Substitutions in a minibinder against a DUF4142 domain-containing protein

The target was a DUF4142 domain-containing protein from Candidatus Kryptonia.

Target sequence: MKHLKKRIILFLLLPSILLSQSLKDYFDEFEGYCRNVRGYAGALIAEVRRENIVIPDVAKIYAEKVGNSLKDAKQSYEKIKKSLKKGQFELVKGNIAYLDDYCKRAELHYKNLIDEINKSNPKPERVKEFSTAIYNEFKRASNEARLIKEKLGIK

Starting binder sequence: SEPERLAAAVKGAEGDPEEYTRLALEIPEKLVAAYKNGDRTAYQRYLEILSSVPDVLGRAYLKEFEQ

This is the structural model for those sequences.
Amino acid sequence: MKHLKKRIILFLLLPSILLSQSLKDYFDEFEGYCRNVRGYAGALIAEVRRENIVIPDVAKIYAEKVGNSLKDAKQSYEKIKKSLKKGQFELVKGNIAYLDDYCKRAELHYKNLIDEINKSNPKPERVKEFSTAIYNEFKRASNEARLIKEKLGIK
Amino acid sequence: SEPERLAAAVKGAEGDPEEYTRLALEIPEKLVAAYKNGDRTAYQRYLEILSSVPDVLGRAYLKEFEQ
Repeated sequence: MKHLKKRIILFLLLPSILLSQSLKDYFDEFEGYCRNVRGYAGALIAEVRRENIVIPDVAKIYAEKVGNSLKDAKQSYEKIKKSLKKGQFELVKGNIAYLDDYCKRAELHYKNLIDEINKSNPKPERVKEFSTAIYNEFKRASNEARLIKEKLGIK
Repeated sequence: SEPERLAAAVKGAEGDPEEYTRLALEIPEKLVAAYKNGDRTAYQRYLEILSSVPDVLGRAYLKEFEQ
């Protein structure tokens, strides 16, 4: 009887531990993808700054990698939101609203970046402006994710 | 050739984050130099190499950008 109760208690605790690890993993994924977004946006900023021209093929490669990373970040962020319990969501709903807005603004800037890069004579200052905006929005998104983790007690 | 040396080095650096980071910083320099020199063959090969790097290499570019 004592051994059966121990086994039942262990089984009840194990799913809770796995759920906590899943949410932590989704945050780790999201924060990693945020670094990818900022990294390739930063690479594009640095390229345009160094050359003071837009090299179309290079800009398109960096922008494609920014776009792939934005997509991956969005997928991880949706996993985070789906994994929040009702009480957890209520605690962080203000932070979620900010994070939603940062992601939405980054997507708008990305559209503008792509539109500029695809022009016959892309302007270096506009490419730098939109890439910088993407970089800054995802710096804010990464910081907001950290604040959410702190409120939820995720290490 | 220099592009083929770089391509082989990138392939050989799989699983070595420090070497990957060093090569990531080298690709843009070689690409721009080929562009400015009018070396279309090298330019195209460097573009292929840059396009082939994994998305996670963005973290190496982030580290360099924020220094």

All structures and binding outcomes were computational predictions, and none was measured.

The first step introduced Y35H and Y43R into the binder. Both tyrosines had rested against target I55, and Y43 had also hydrogen-bonded to target D57. The predicted outcome was a large loss of binding, so the starting sequence remained the working design. H35 still touched target I55, while R43 formed a salt bridge with D57 but left I55. The charge pair apparently could not make up for poorer hydrophobic cover, although the two effects were not separated.

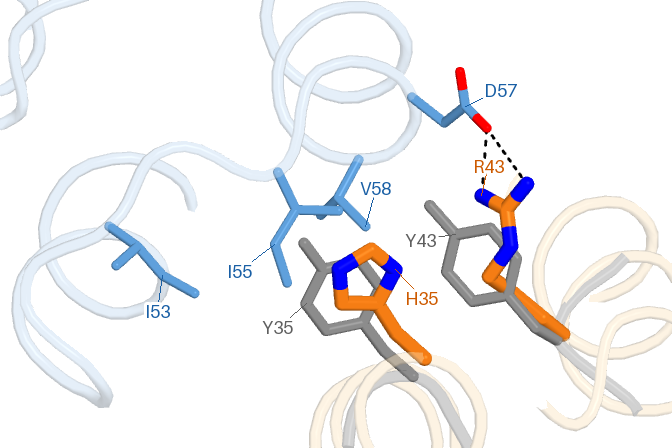
Y43R and Y35H near target I53, I55, D57 and V58, with old side chains gray, new ones orange and target residues blue. These views use one predicted model apiece and draw its polar contacts as dashes; some don't hold up in repeat predictions, and the text doesn't count them.

Step 2 combined V56Y and Y61L. Binder V56 had only grazed target N36, whereas Y61 had lain against target G39, Y40 and A43. Once both were introduced, the binder was predicted to be neither tighter nor weaker, and the pair was dropped. Y56 remained marginal, L61 touched only target Y40, and binder G58 lost its backbone hydrogen bond to that residue. The contacts did not explain why these losses were tolerated.

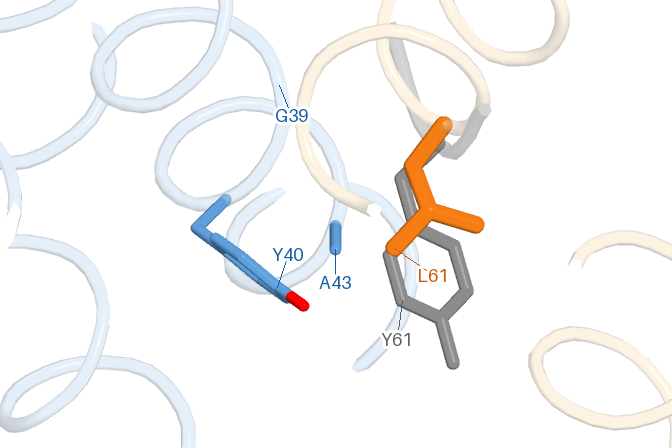
Y61L beside target G39, Y40 and A43.

Step 3 made D55S and R59D. Binder D55 had sat near the like-charged target D72, and R59 near the like-charged target R35, with hydrogen bonds to G32 and N36. The variant was modelled to bind about as tightly as the working design and was not kept. S55 made a backbone hydrogen bond with target N36, and D59 a salt bridge with target R35. Better charge matching may have merely offset the arginine's lost contacts.

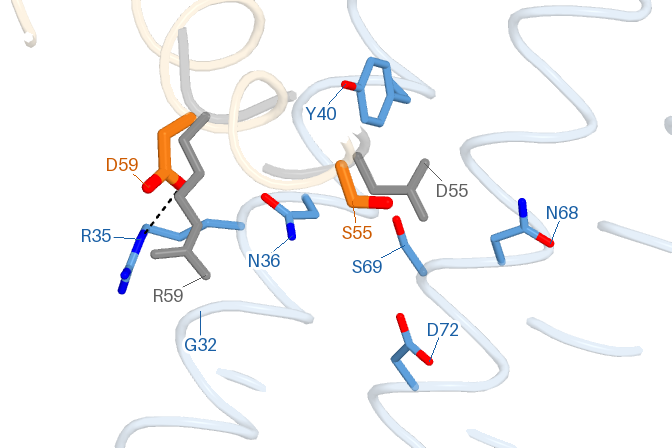
R59D and D55S among target G32, R35, N36 and D72.

In step 4, R59E alone replaced the same arginine beside target G32, R35 and N36. The computed outcome was no real change, and R59 stayed. E59 paired with target R35 but gave up both hydrogen bonds, again suggesting an even trade.

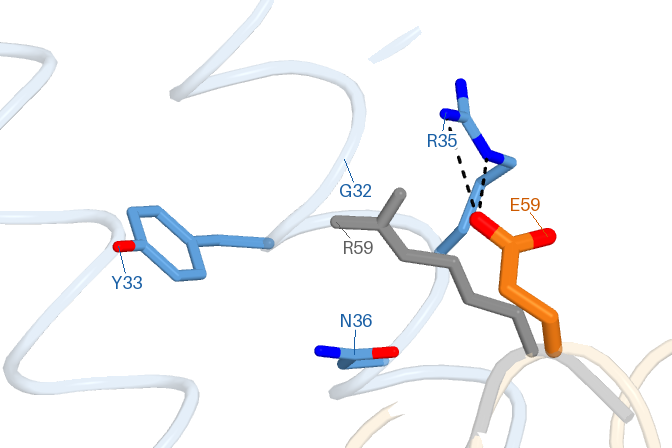
R59E near target G32, Y33, R35 and N36.

Step 5 paired L47E with D55I. Binder L47 had packed against target D57, V58 and I61, and D55 had lain near target D72. The pair was predicted to be strongly detrimental and was discarded. No reliable bound arrangement emerged. A carboxylate beside an aspartate and two hydrophobic side chains was a plausible cause, but D55I could have contributed.

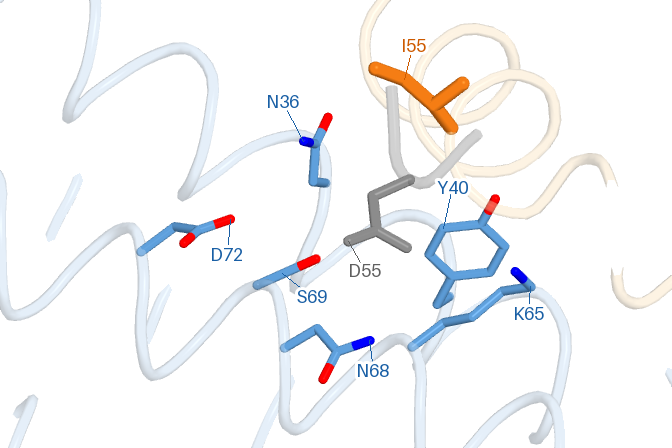
D55I laid onto the earlier design's pose, near target N36, Y40, K65 and D72.

Step 6 made D55N, near target D72, and F65Y, where the phenylalanine had contacted target G42, I45 and Y135. For predicted binding, the pair was highly unfavorable, and it was rejected. N55 gained a backbone hydrogen bond with target N36, while Y65 kept target G42 and Y135 but lost I45. The added hydroxyl may have fitted this nonpolar site poorly, though it was not tested alone.

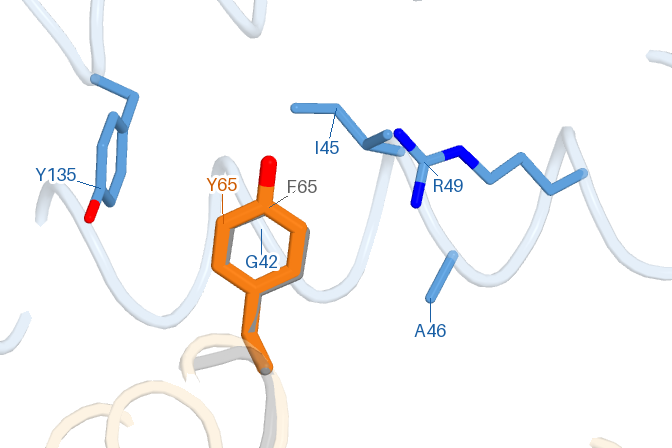
F65Y beside target G42, I45, A46 and Y135.

Step 7 introduced V53D at a binder residue that had shared a backbone hydrogen bond with target K65. The outcome was a predicted loss of binding, and valine was retained. D53 kept that bond and added a salt bridge to the lysine, while binder R59 lost its hydrogen bond to target N36. Stripping water from the aspartate may have cost more than the bridge returned.

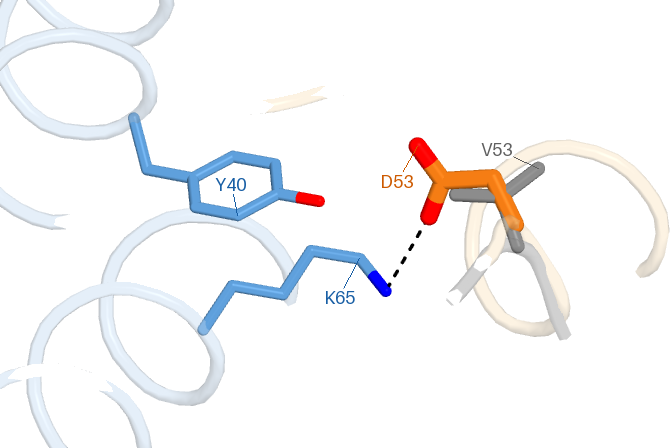
V53D near target Y40 and K65.

Step 8 combined Y43F and L47W, at binder positions that had together covered target I55, D57, V58 and I61. With both in place, the binder became weaker in the prediction, and neither was kept. F43 touched only target D57, without the hydrogen bond, and W47 only target I61. Binder L50 also left target Y62, suggesting that the bulky indole might have held the helices apart.

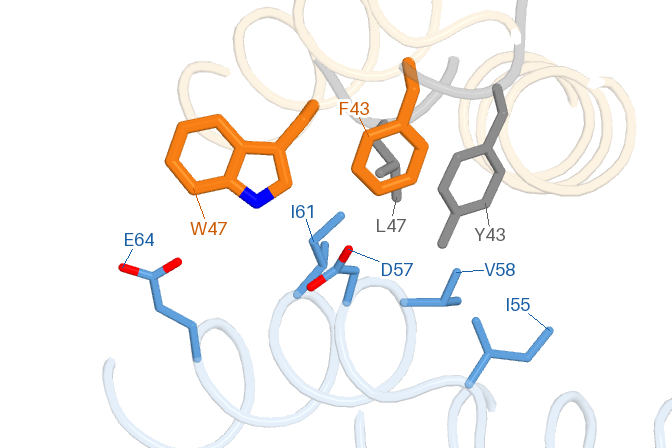
L47W and Y43F facing target I55, D57, V58 and I61.

Step 9 made L62V and F65H. Binder L62 had rested on target R35, R38 and G39, and F65 on target G42, I45 and Y135. This variant was expected to bind far less tightly than the working design and was set aside. V62 no longer reached target R35, and H65 made no lasting contact. Both losses were consistent with a need for sizeable hydrophobic side chains at this end of the binder's third helix.

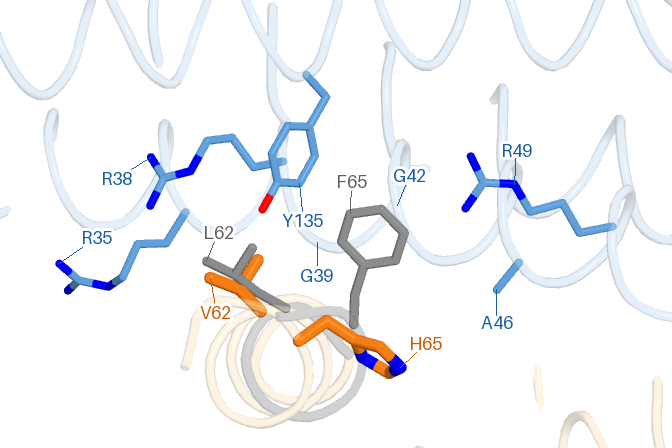
L62V and F65H near target R35, R38, G39, G42 and Y135.

In step 10, G58R replaced a glycine in the third helix that had made a backbone hydrogen bond with target Y40. The computed outcome was an improvement, and the variant became the working design. R58 hydrogen-bonded to target N36 and lay along N36, G39 and Y40, probably filling space that glycine had left empty. Contacts also shifted elsewhere: the binder's second helix gained target E47, R50 and I53, while binder L47, L50 and S51 lost some of their partners.

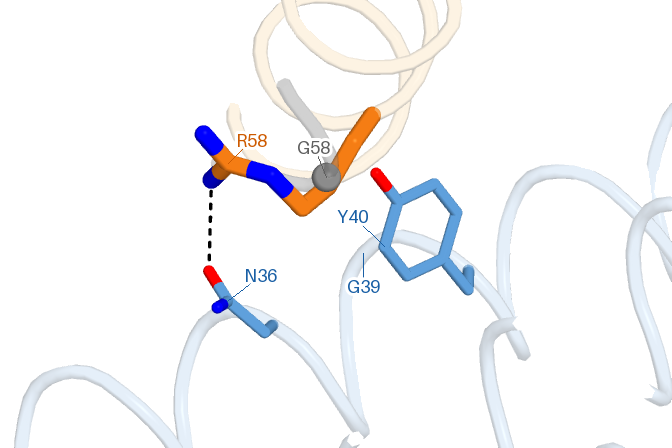
G58R beside target N36, G39 and Y40.

Step 11 combined Y35F and P54A. Binder Y35 had been touching target I53 and I55, and P54 target Y40 and K65. The pair was predicted to be beneficial, and both substitutions joined R58 in the working design. F35 kept both isoleucines, while A54 touched only target K65. No new contact explained the gain. Phenylalanine may have better suited the nonpolar patch, or removing proline may have steadied the third helix.

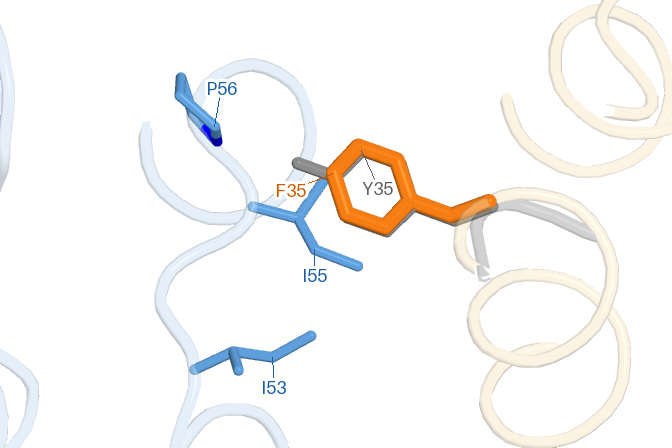
Y35F beside target I53, I55 and P56.

Step 12 made A9L and V32R. Binder A9, in the first helix, had no persistent target contact, whereas V32 had packed against target E51 and I55. The pair had essentially no effect on predicted binding and was not adopted. L9 stayed out of the interface. R32 formed a salt bridge with target E47 but approached the positive R50, and these effects may have cancelled.

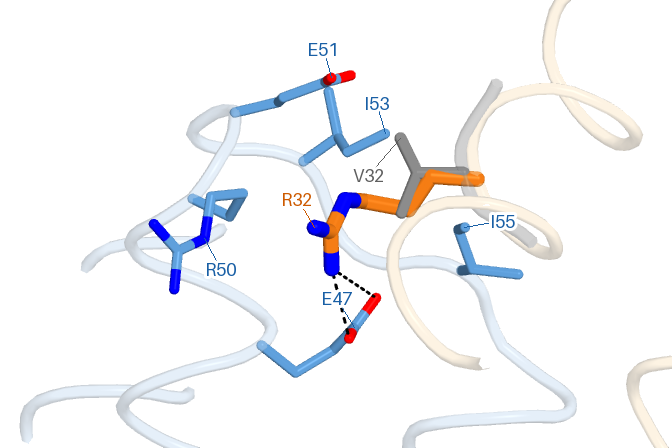
V32R among target E47, R50, E51, I53 and I55.

Step 13 introduced P28F in the binder's second helix, where proline had only brushed target E47 and R50. The predicted outcome was a large loss of binding, and proline stayed. The variant could not be placed reliably on the target. The ring may have been too large for the space, or may have disturbed the binder's own fold.

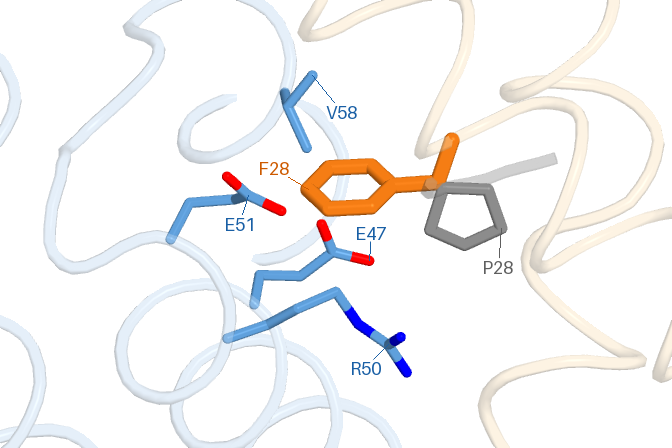
P28F near target E47, R50, E51 and V58.

Step 14 tested V32R alone, replacing the valine that lay against target E51 and I55. Once it was introduced, modelled binding was neither tighter nor weaker, and valine was retained. R32 again paired with target E47 close to R50. As in step 12, binder F35 lost target I53, and binder Y61 lost a hydrogen bond to target R50. The matching results suggested that A9L had mattered little.

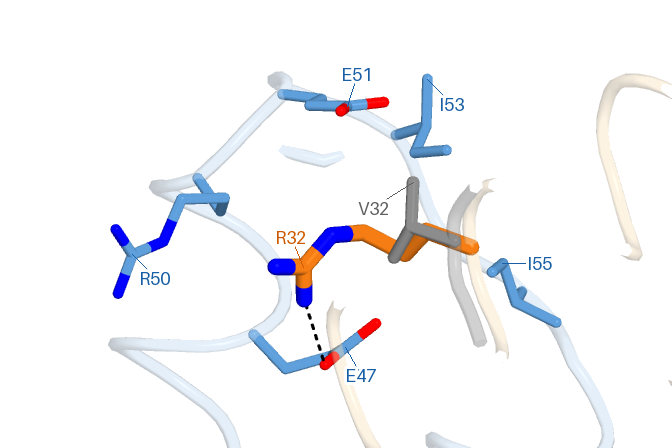
V32R with target E47, R50, E51, I53 and I55.

Step 15 made L50G, removing a binder side chain that had rested on target V58 and Y62. The variant was predicted to bind far less tightly than the working design and was discarded. No dependable bound structure was obtained. Glycine probably left a hole in the hydrophobic center of the interface and may also have loosened the helix.

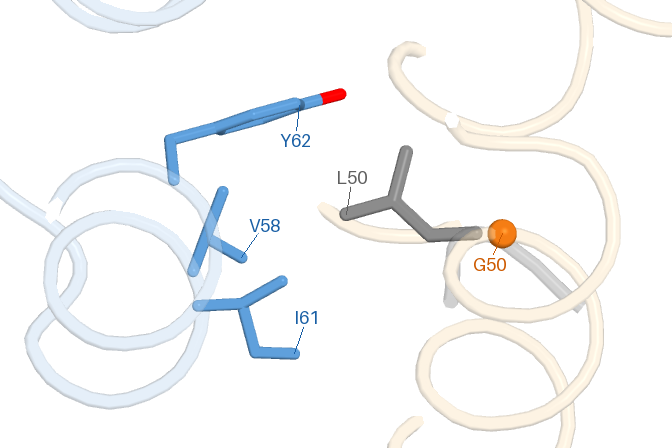
L50G facing target V58, I61 and Y62.

In step 16, E64R reversed the charge of a binder residue that had no stable contact with the target. The computed outcome was no appreciable change, and the working design stood. R64 likewise found no partner, so charge at this position seemed unimportant.

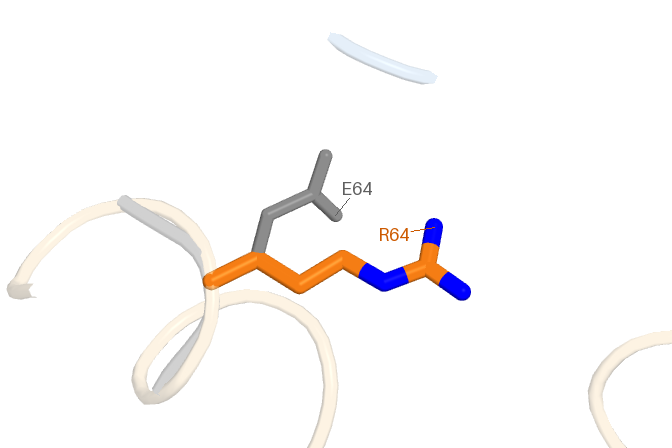
E64R, with no target residue close enough to be drawn.

Step 17 combined V32T and L50Q. Binder V32 had contacted target E51 and I55, and L50 target V58 and Y62. The pair was expected to be severely detrimental to binding and was rejected. T32 preserved the valine's contacts, whereas Q50 exchanged hydrophobic packing for hydrogen bonds to target E47 and Y62. Together with L50G, this pointed to the missing leucine as the likelier cause.

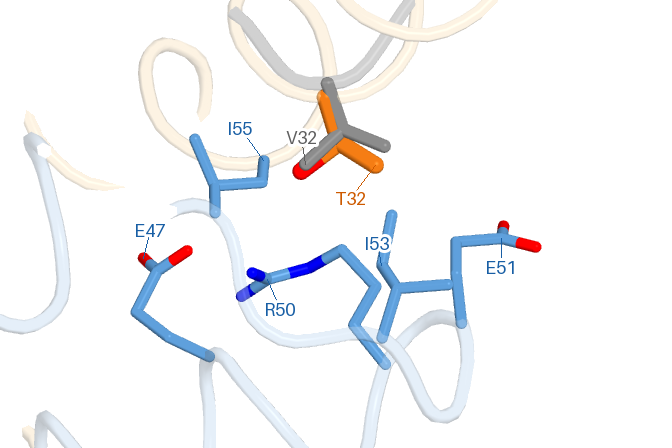
V32T near target E47, R50, E51, I53 and I55.

Step 18 introduced Y43K, where the tyrosine had covered target I55 and D57 and hydrogen-bonded to the latter. For predicted binding, the substitution was unfavorable, and it was not kept. K43 made only a salt bridge with target D57. As with the earlier arginine, a charge pair appeared to be a poor exchange for the ring's packing and hydrogen bond.

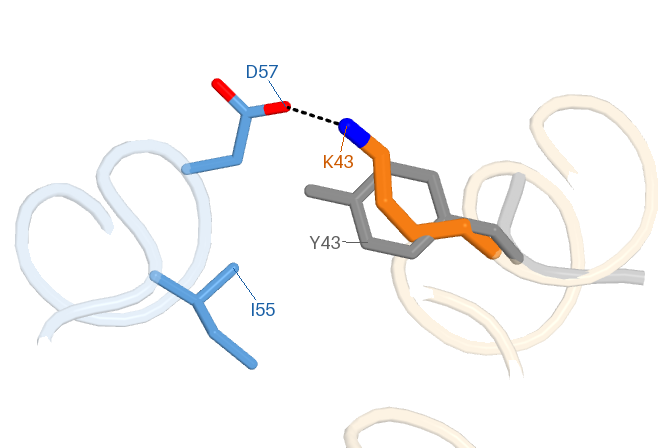
Y43K beside target I55 and D57.

Step 19 made F35K and L57I. Binder F35 had lain against target I53 and I55, while L57 had scarcely reached target Y62. The outcome was a predicted loss of binding, and the pair was dropped. Binder I57 stayed peripheral, K35 lost target I53, and binder V32 lost target I55. Lysine probably covered the two isoleucines less well than phenylalanine, although its effect was not isolated.

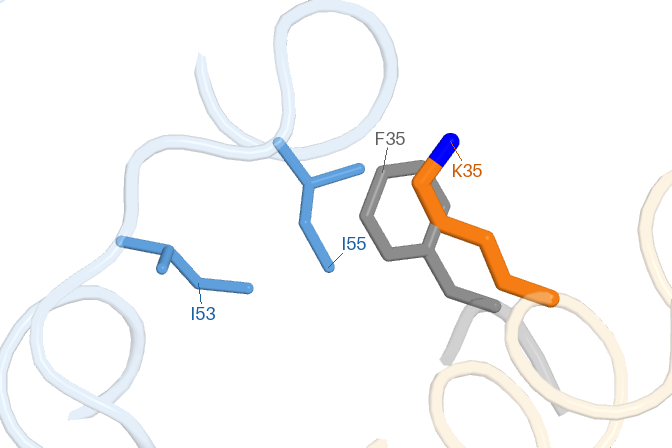
F35K beside target I53 and I55.

The best design overall came from step 11 and carried Y35F, P54A and G58R. It was predicted to bind far better than the starting sequence, with a confidently modelled interface.

Final binder sequence: SEPERLAAAVKGAEGDPEEYTRLALEIPEKLVAAFKNGDRTAYQRYLEILSSVADVLRRAYLKEFEQ

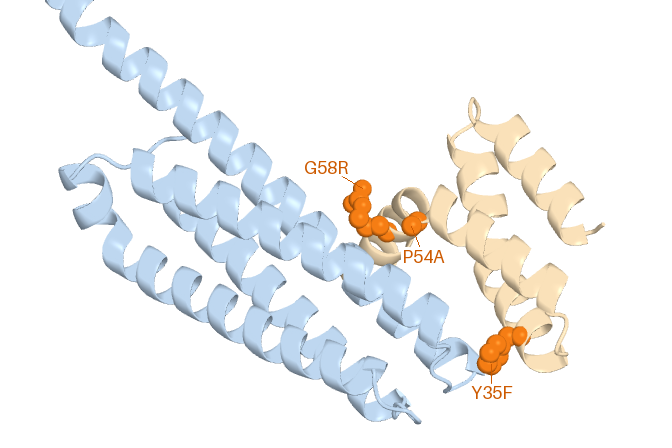
The final complex, with the target pale blue, the binder pale orange and the side chains from Y35F, P54A and G58R as orange spheres.

The predictions favored a largely hydrophobic face on the binder's second and third helices, with polar contacts at its edges. At one end, binder V32, F35 and Y43 covered the target loop bearing I53 and I55, with a nonpolar ring at position 35 and a tyrosine at 43 that could also hydrogen-bond to target D57. Binder leucines 31, 47 and 50 together covered target V58, I61 and Y62. Farther along, arginine was favored over glycine at binder position 58, against target N36, G39 and Y40, and alanine at 54 was favored in combination with F35. The large side chains of binder Y61, L62 and F65 lay over the small target residues G39, G42, A43 and A46, although leucine was tolerated at 61 alongside V56Y. Salt bridges from binder K36 and E66 to target E51 and R38, respectively, were present but never varied.

The predictions disfavored variants that put charged or more polar side chains at binder positions 35, 43, 47, 50, 53 or 65, removed the side chain at 50, or added a bulky ring at 28 or 47, though several of these changes were tested only in pairs. New salt bridges from positions 32, 43, 53 and 59 brought no predicted gain. On this target, the models favored preserving hydrophobic packing and filling unused space over adding charge pairs.